Mutating an antibody Fv against a DUF4261 domain-containing protein

The target was a DUF4261 domain-containing protein from Gammaproteobacteria: MTMLFYGFDKYEVEGVAGVWMRTYGAQAYGLPDFAALAEGHHEGERYSGVFNNILAYLRQSGAAMAAGHTMQIGETTYMKLREPAENEYYLQGPGTTLVAELIESDQVNH

The starting binder was an antibody Fv, comprising VH and VL: VH: EVQLQQFGAELVKPGASVKISCKASGYTFTDYAMDWVKQSHGKSLEWIGDIFADLGIIVYNQKFKGKATLTVDKSSSTAYMELRSLTSEDTAIYYCARLENSGLDHWGQGTSVTVSS VL: DIVMTQSPSSLSVSAGEKVTMSCKSSQSLLIAGSKKNSLAWYQQKPGQPPKLLISGASDRASGVPDRFTGSGSGTDFTLTISSVQAEDLAVYYCQNFYLSRRTFGAGTKLELK

Here is the predicted structure of the unmutated complex.
Amino acid sequence: MTMLFYGFDKYEVEGVAGVWMRTYGAQAYGLPDFAALAEGHHEGERYSGVFNNILAYLRQSGAAMAAGHTMQIGETTYMKLREPAENEYYLQGPGTTLVAELIESDQVNH
Amino acid sequence: EVQLQQFGAELVKPGASVKISCKASGYTFTDYAMDWVKQSHGKSLEWIGDIFADLGIIVYNQKFKGKATLTVDKSSSTAYMELRSLTSEDTAIYYCARLENSGLDHWGQGTSVTVSS
Amino acid sequence: DIVMTQSPSSLSVSAGEKVTMSCKSSQSLLIAGSKKNSLAWYQQKPGQPPKLLISGASDRASGVPDRFTGSGSGTDFTLTISSVQAEDLAVYYCQNFYLSRRTFGAGTKLELK
């Protein structure tokens, strides 16, 4: 499995409750970058591990990922992807960015 | 030599569950996703989902969420798929296949599941 | 779901002839950053599992004869067999790898006259 080198950024946005956690530089590998809005610092640490694993999966598998896709990342935890909202201009990056939302198993479509 | 070993047949009653296995050899099991594919008699192929053991990632086809459950046993290099609440529509051959770089490059011989009363 | 449309549903040709078959995707399979297409071709003979012929739309799998060529990008893909042999009689399937929405085409059956 090939190692990936990309960064993580964490920042607050005026008028938005929580802390944005996002990857930076995955586009160098032909992969999307990911962002999530965490409630606090410890939740943000969890996202860095999740994003690391998803990027490794995509690179090895050659699977294409897009908004509306889901994957199971824990026993009862799923992740659903969306595109950044129009007013989320602060999520801009050099490539595609997908916003990840963690979901309890009872909230996953299907 | 990469090999995926499946056992040939399961006969089950409606409403029951079945758990089928896929034993991998000849490569590092935990470095690859394992896909599962259904083929009904005389029909096209349907992708069920895949599981990547080392990354803790499972991806399901929406159609098969709730029907199929994918697990692995890393120590025996074995992937499992459990099909629950079986009906006649689940009668099919089920393949495991290794995913690499936009291709299922090695396939098991398939397990034939027959659901009848 | 992504619809994969294969045509024709069956083909009958003489040995040694060139065969071309089509696979069309309802959405682009081009991965923007890598410029790769998330598309594979398989051959399936009676009583056997599918066998990978082409990955990434154009990359021939190990051990596959060079008479098999994959081409195309985006939504339109082609499998070409430059000189059909008797052992090429099979059903040919395409598949996308669009994460949770992976689907197969219905197949093209190749027969010899």

The site centred on a target helix bearing N53, Y57, Q60 and S61, the loop from G62 to A66, and a strand bearing H69, M71 and Q72. VH covered much of the helix, while CDR-L3 of VL lay along the loop and strand. Binder residues are marked VH or VL and numbered sequentially along each chain, without an antibody numbering scheme; unmarked residues belong to the target. Every structure and outcome described here was computed, and none was measured.

Following the first mutation, VH Y32F, the binder was predicted to hold the target about as tightly as the starting design. Phenylalanine lay against target Q60 just as tyrosine had, suggesting that the hydroxyl of this CDR-H1 residue contributed little. The starting design remained the best design so far.

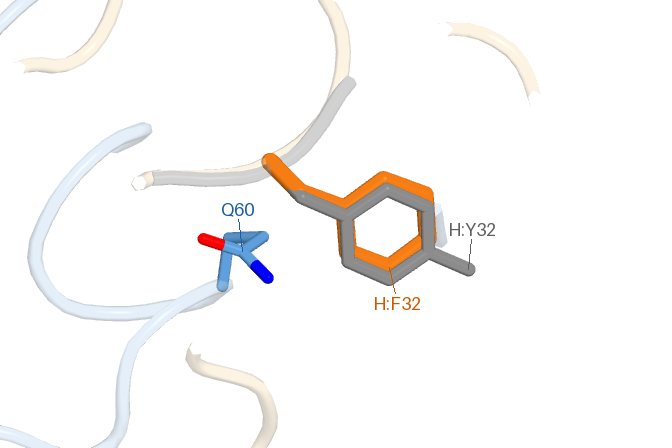
VH Y32F beside target Q60, with the old side chain gray, the new one orange and the target blue. Only one of the repeated predictions is pictured each time, with dashes for its possible hydrogen bonds; only those that persist from model to model count as bonds in the text.

For VH L55I, the predicted outcome was a loss of affinity. Leucine in CDR-H2 had touched target M1, N53, A56 and Y57, and its backbone had hydrogen-bonded to N53. Isoleucine kept only the packing against N53. Its branch close to the backbone may have fitted this loop poorly, and it was not kept.

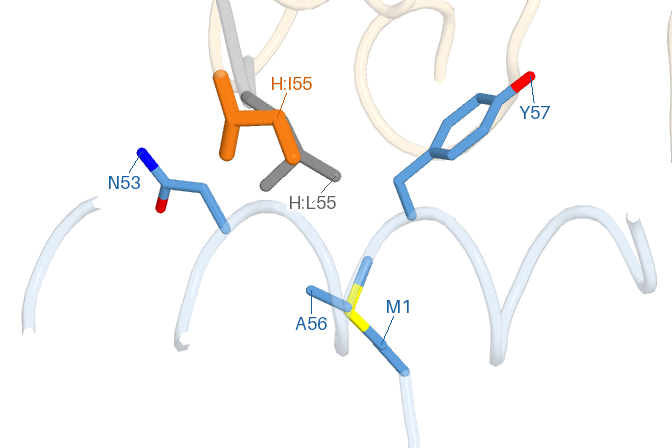
VH L55I with target M1, N53, A56 and Y57.

Under VL R102N, the modelled interface became neither clearly stronger nor weaker. Arginine in CDR-L3 had hydrogen-bonded to target Y57, whereas the shorter asparagine made no lasting contact. That bond appeared dispensable, perhaps because VH D50 also bonded to Y57. With no gain, arginine stayed.

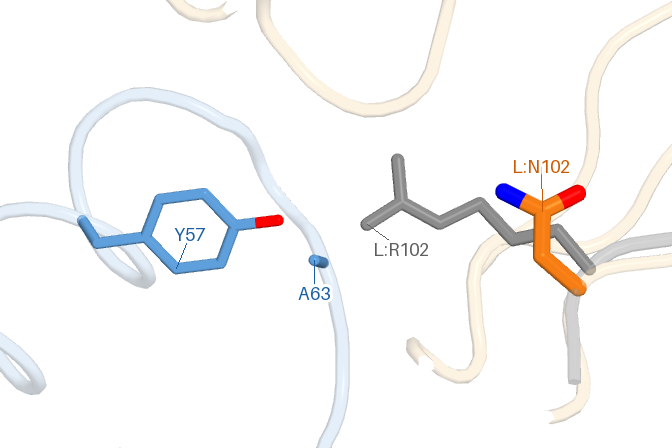
VL R102N with target Y57 and A63.

The VH I57T + VL L99P variant was predicted to bind far worse and was discarded. VH I57 had rested against target N53, I54, Y57 and M71. VL L99 had contacted Y57, M65, H69 and M71 and shared a backbone hydrogen bond with A64. The variant could not be placed reliably on the target. Threonine is more polar than isoleucine and proline lacks a backbone NH, so either mutation might have disrupted this largely hydrophobic centre.

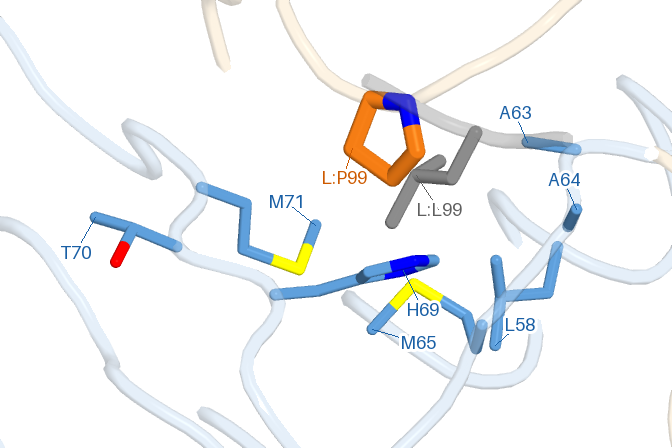
VL L99P with target residues including A64, M65, H69 and M71.

With VH E100S in place, the target was engaged far worse in the prediction than by the best design so far. The glutamate in CDR-H3 had only grazed target Q60 and S61, and the variant had no dependable bound structure. Direct contacts did not explain so large a loss. Glutamate was retained.

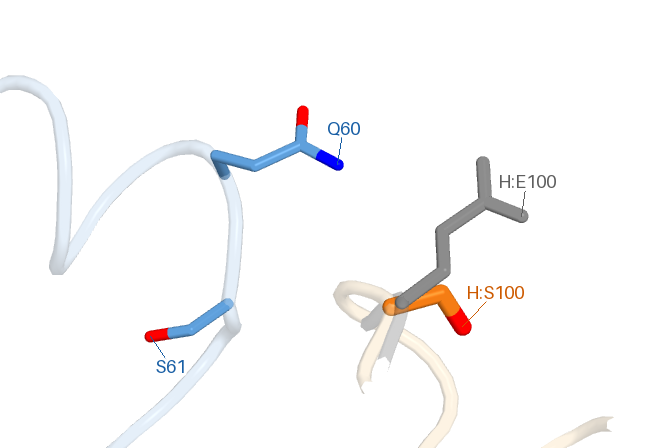
VH E100S with target Q60 and S61.

When VH Y32G was introduced, the binder became a looser predicted partner, and the mutation was dropped. Glycine scarcely reached target Q60, and new hydrogen bonds between VL S100 and target H69 did not compensate. Since phenylalanine had been tolerated here, the loss probably reflected the missing ring or the added flexibility of glycine.

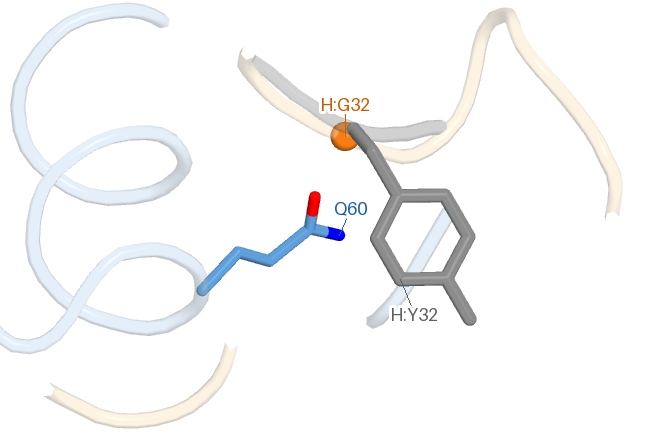
VH Y32G with target Q60.

Following VH L55G + VH I58M, the binder was expected to bind about as tightly as before, and neither mutation was adopted. Methionine preserved the packing and backbone hydrogen bond with target Q72, while glycine gave up nearly all of leucine's contact with the helix. Unless methionine hid a cost, those contacts were expendable, which suggested that isoleucine's shape had been the earlier problem at VH 55.

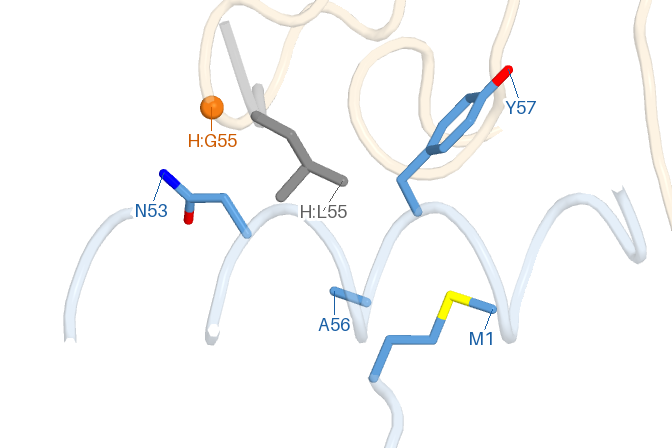
VH L55G with target M1, N53, A56 and Y57.

For VH F52E, the computed outcome was essentially unchanged affinity. Phenylalanine in CDR-H2 had met target M1, Y57 and Q60, while glutamate met only Y57. Elsewhere, VL L99 lost its contact with Y57 and the VL S100 backbone gained a hydrogen bond to H69. The ring seemed unnecessary, but replacing it offered no advantage, so it stayed.

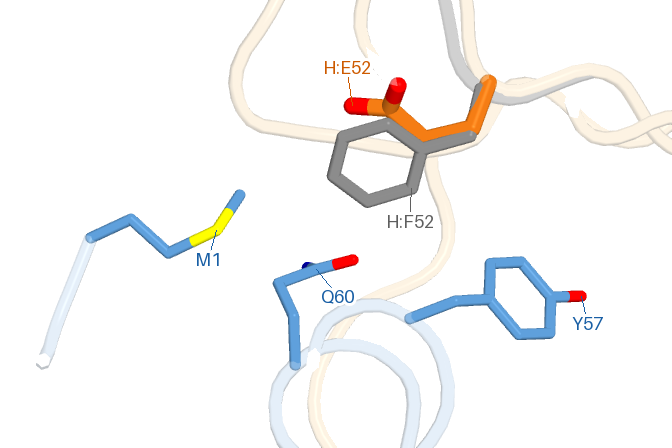
VH F52E with target M1, Y57 and Q60.

Under VH I57F + VH L99T, the predicted interface became weaker, and the pair was set aside. Threonine maintained leucine's backbone hydrogen bond to target Q60 and its contact with S61. Phenylalanine kept I54 and M71 but lost N53 and Y57, and nearby VH L55 lost A56 and Y57. A bulky ring may have unsettled CDR-H2 on the helix, although the two mutations were not tested separately.

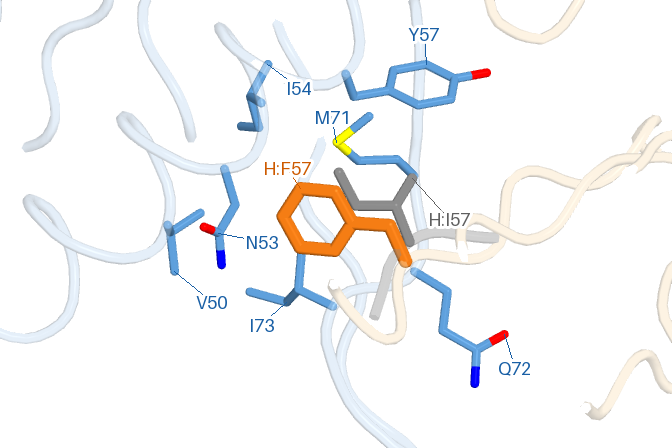
VH I57F with target residues including N53, I54, Y57 and M71.

The VL G33Y variant was predicted to bind the target better. Glycine in CDR-L1 had merely brushed target G30. Tyrosine reached across G30, L31, P32 and T96 and hydrogen-bonded to the backbone of M65. Its ring probably helped by covering loop surface that had gone unused, with the hydroxyl providing a polar anchor. The VH A33 backbone also gained a hydrogen bond to Q60, while VL S38 lost its bond to G62. This variant became the best design so far.

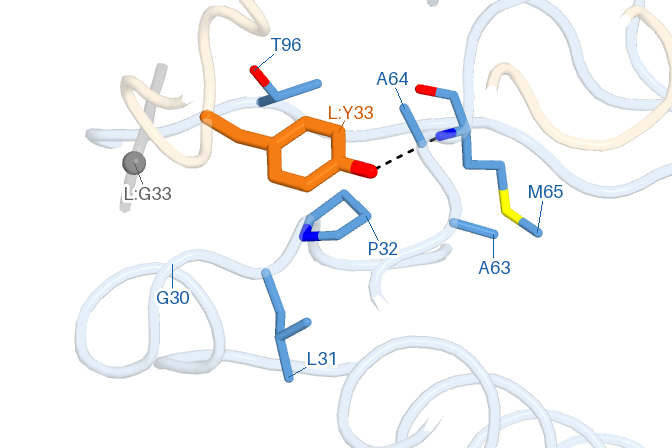
VL G33Y with target residues including G30, L31, P32, M65 and T96.

With VH A33I + VL S100I added to that design, the modelled binding was worse, and the pair was not carried forward. VH I33 exchanged a backbone hydrogen bond to target Q60 for packing against Y57, Q60 and S61. VL I100 lay against T70 and M71, where serine had only skimmed H69 and T70. However, VH Y32 lost Q60, and VH L55 lost A56 and Y57. The added bulk may have made new contacts at the expense of established ones.

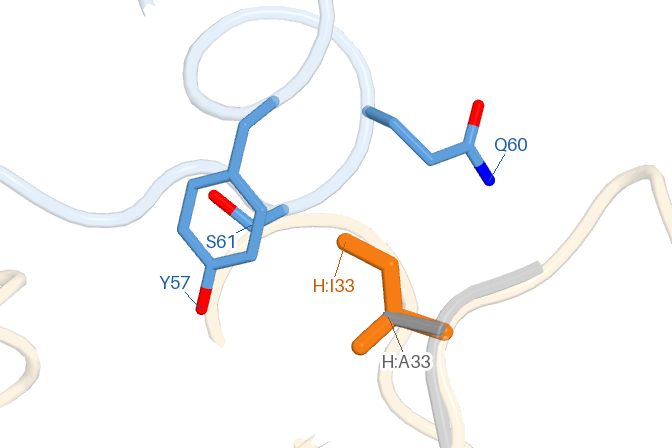
VH A33I with target Y57, Q60 and S61, the old binder superimposed on the new pose.

When VH Y32H + VL Y33Q was built in, the binder was predicted to be a looser partner, so both tyrosines stayed. Histidine still lay against target Q60, but glutamine retained only G30, giving up L31, P32, T96 and the hydrogen bond to M65. This was consistent with a need for a broad ring at VL 33, though histidine could have shared in the loss.

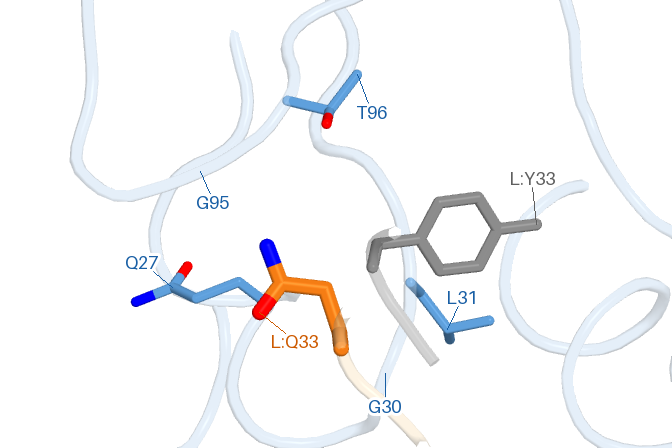
VL Y33Q with target residues including G30, L31 and T96, the old binder superimposed on the new pose.

Following VH E100S, now in the presence of VL Y33, the binder was expected to bind less tightly, and serine was again rejected. Both side chains made only marginal contact with target Q60 and S61. Yet backbone hydrogen bonds from VH A33 and VH L99 to Q60, and from VH N101 to S61, disappeared. Glutamate may therefore have acted indirectly, holding CDR-H3 in a shape that matched the end of the helix.

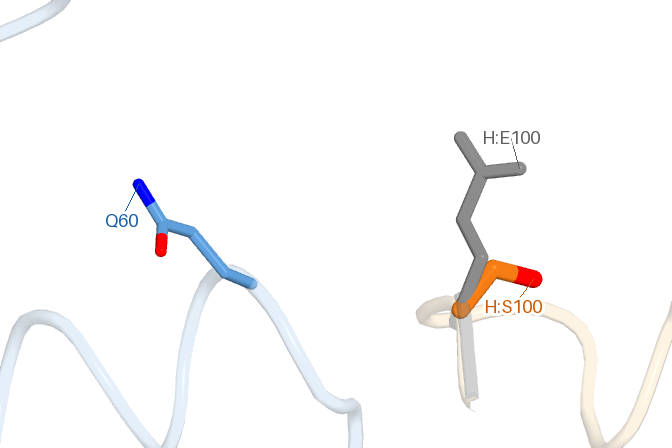
VH E100S with target Q60.

For VH L99F + VL S38M, the predicted outcome was a large loss of affinity, and neither was kept. Phenylalanine touched target S61 and A63, but the backbone hydrogen bonds to Q60 from this position and from VH A33 were lost. Methionine settled against A64, which serine had hardly reached. Larger side chains plausibly crowded the junction of helix and loop, although their separate effects were unknown.

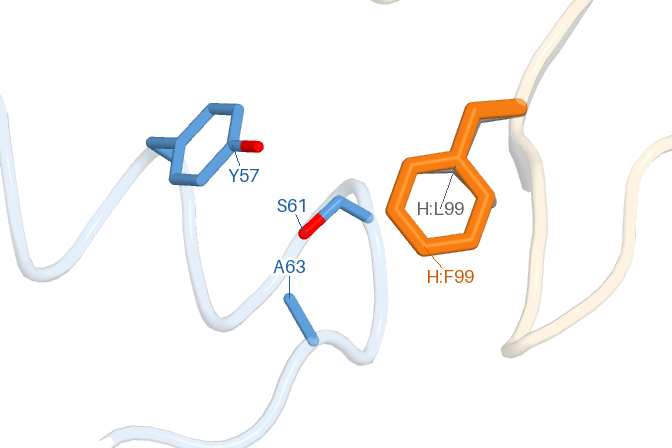
VH L99F with target Y57, S61 and A63.

Under VL A32E + VL S100I, the computed interface became stronger. Glutamate came just within reach of target T96, where alanine had made no stable contact. Isoleucine packed against H69, while VL R101 ceased to do so. A nonpolar side chain may have suited the histidine ring, and glutamate the edge of the site, but neither could be credited alone, particularly as VL S100I had also appeared in a losing pair. Both were carried into the new best design so far.

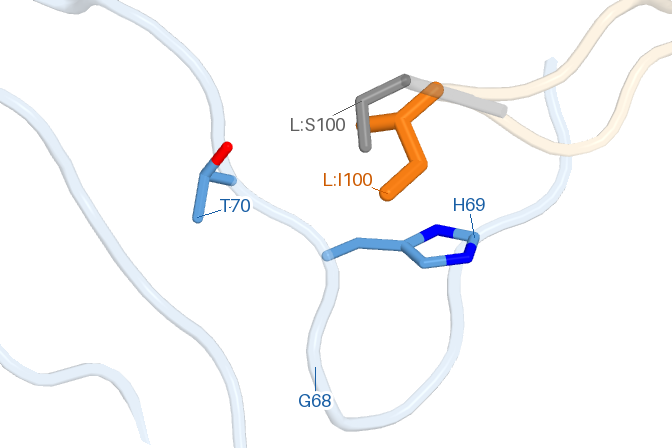
VL S100I with target G68, H69 and T70.

The VL Y33Q + VL L99S variant bound far worse in the prediction and was discarded. No trustworthy bound arrangement emerged, so its contacts could not be read. It lacked both the tyrosine that had covered target G30, L31, P32 and T96 and the leucine lodged among Y57, M65, H69 and M71. Smaller polar side chains presumably could not replace that packing.

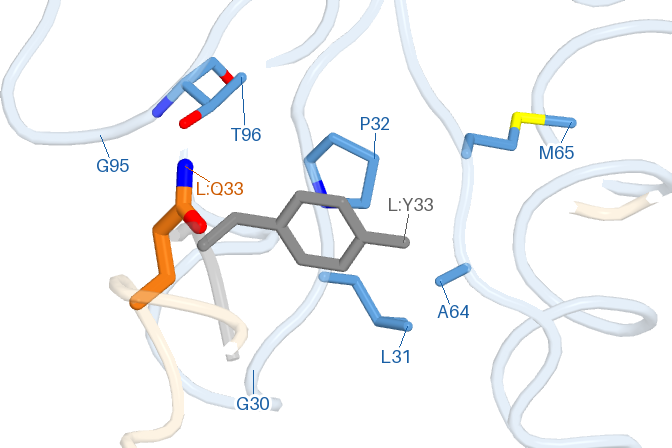
VL Y33Q with target residues including G30, L31, P32 and T96, the variant superimposed on the earlier design's pose.

With VH L99Y in place, predicted engagement of the target was far worse than for the best design so far. Leucine had fitted against target S61 with its backbone bonded to Q60, whereas the tyrosine variant could not be positioned with confidence. Together with the earlier pair containing phenylalanine here, this suggested too little room for an aromatic ring. Leucine was retained.

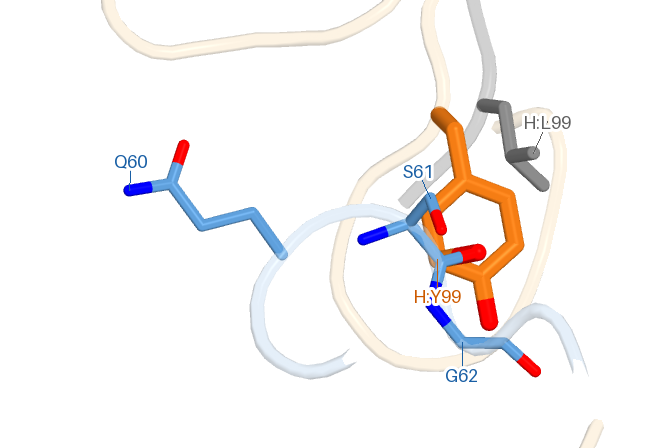
VH L99Y with target Q60, S61 and G62.

The best design overall carried VL A32E + VL G33Y + VL S100I, with VH unchanged. It was predicted to bind far better than the starting design, and its interface was modelled with confidence.

Its sequence was: VH: EVQLQQFGAELVKPGASVKISCKASGYTFTDYAMDWVKQSHGKSLEWIGDIFADLGIIVYNQKFKGKATLTVDKSSSTAYMELRSLTSEDTAIYYCARLENSGLDHWGQGTSVTVSS VL: DIVMTQSPSSLSVSAGEKVTMSCKSSQSLLIEYSKKNSLAWYQQKPGQPPKLLISGASDRASGVPDRFTGSGSGTDFTLTISSVQAEDLAVYYCQNFYLIRRTFGAGTKLELK

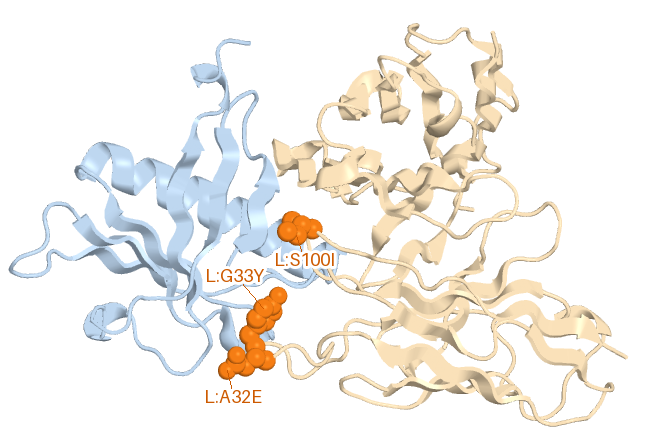
The whole final complex, with the target pale blue, the binder pale orange and the side chains that differ from the start as orange spheres.

Against this target, the predictions favored a hydrophobic centre, with VH I57 and VL L99 around target Y57 and M71, flanked by backbone hydrogen bonds to Q60, S61, A64 and Q72. The clearest addition was tyrosine at VL 33, which covered G30, L31, P32 and T96 and bonded to M65. Glutamate at VL 32 and isoleucine at VL 100 were favored as a pair. Near the end of the helix, the preference was for an aromatic ring at VH 32, leucine at VH 99 and glutamate at VH 100, despite that glutamate's scant direct contact. VH 52 and VL 102 tolerated the replacements tried.

The predictions argued against glycine at VH 32, isoleucine at VH 55, aromatic rings at VH 99 and serine at VH 100. On evidence from paired mutations only, they also discouraged added bulk at VH 33, threonine or phenylalanine at VH 57, glutamine at VL 33, and proline or serine at VL 99. Overall, they favored extending the VL loops over neighbouring surface while preserving the fit of VH against the helix.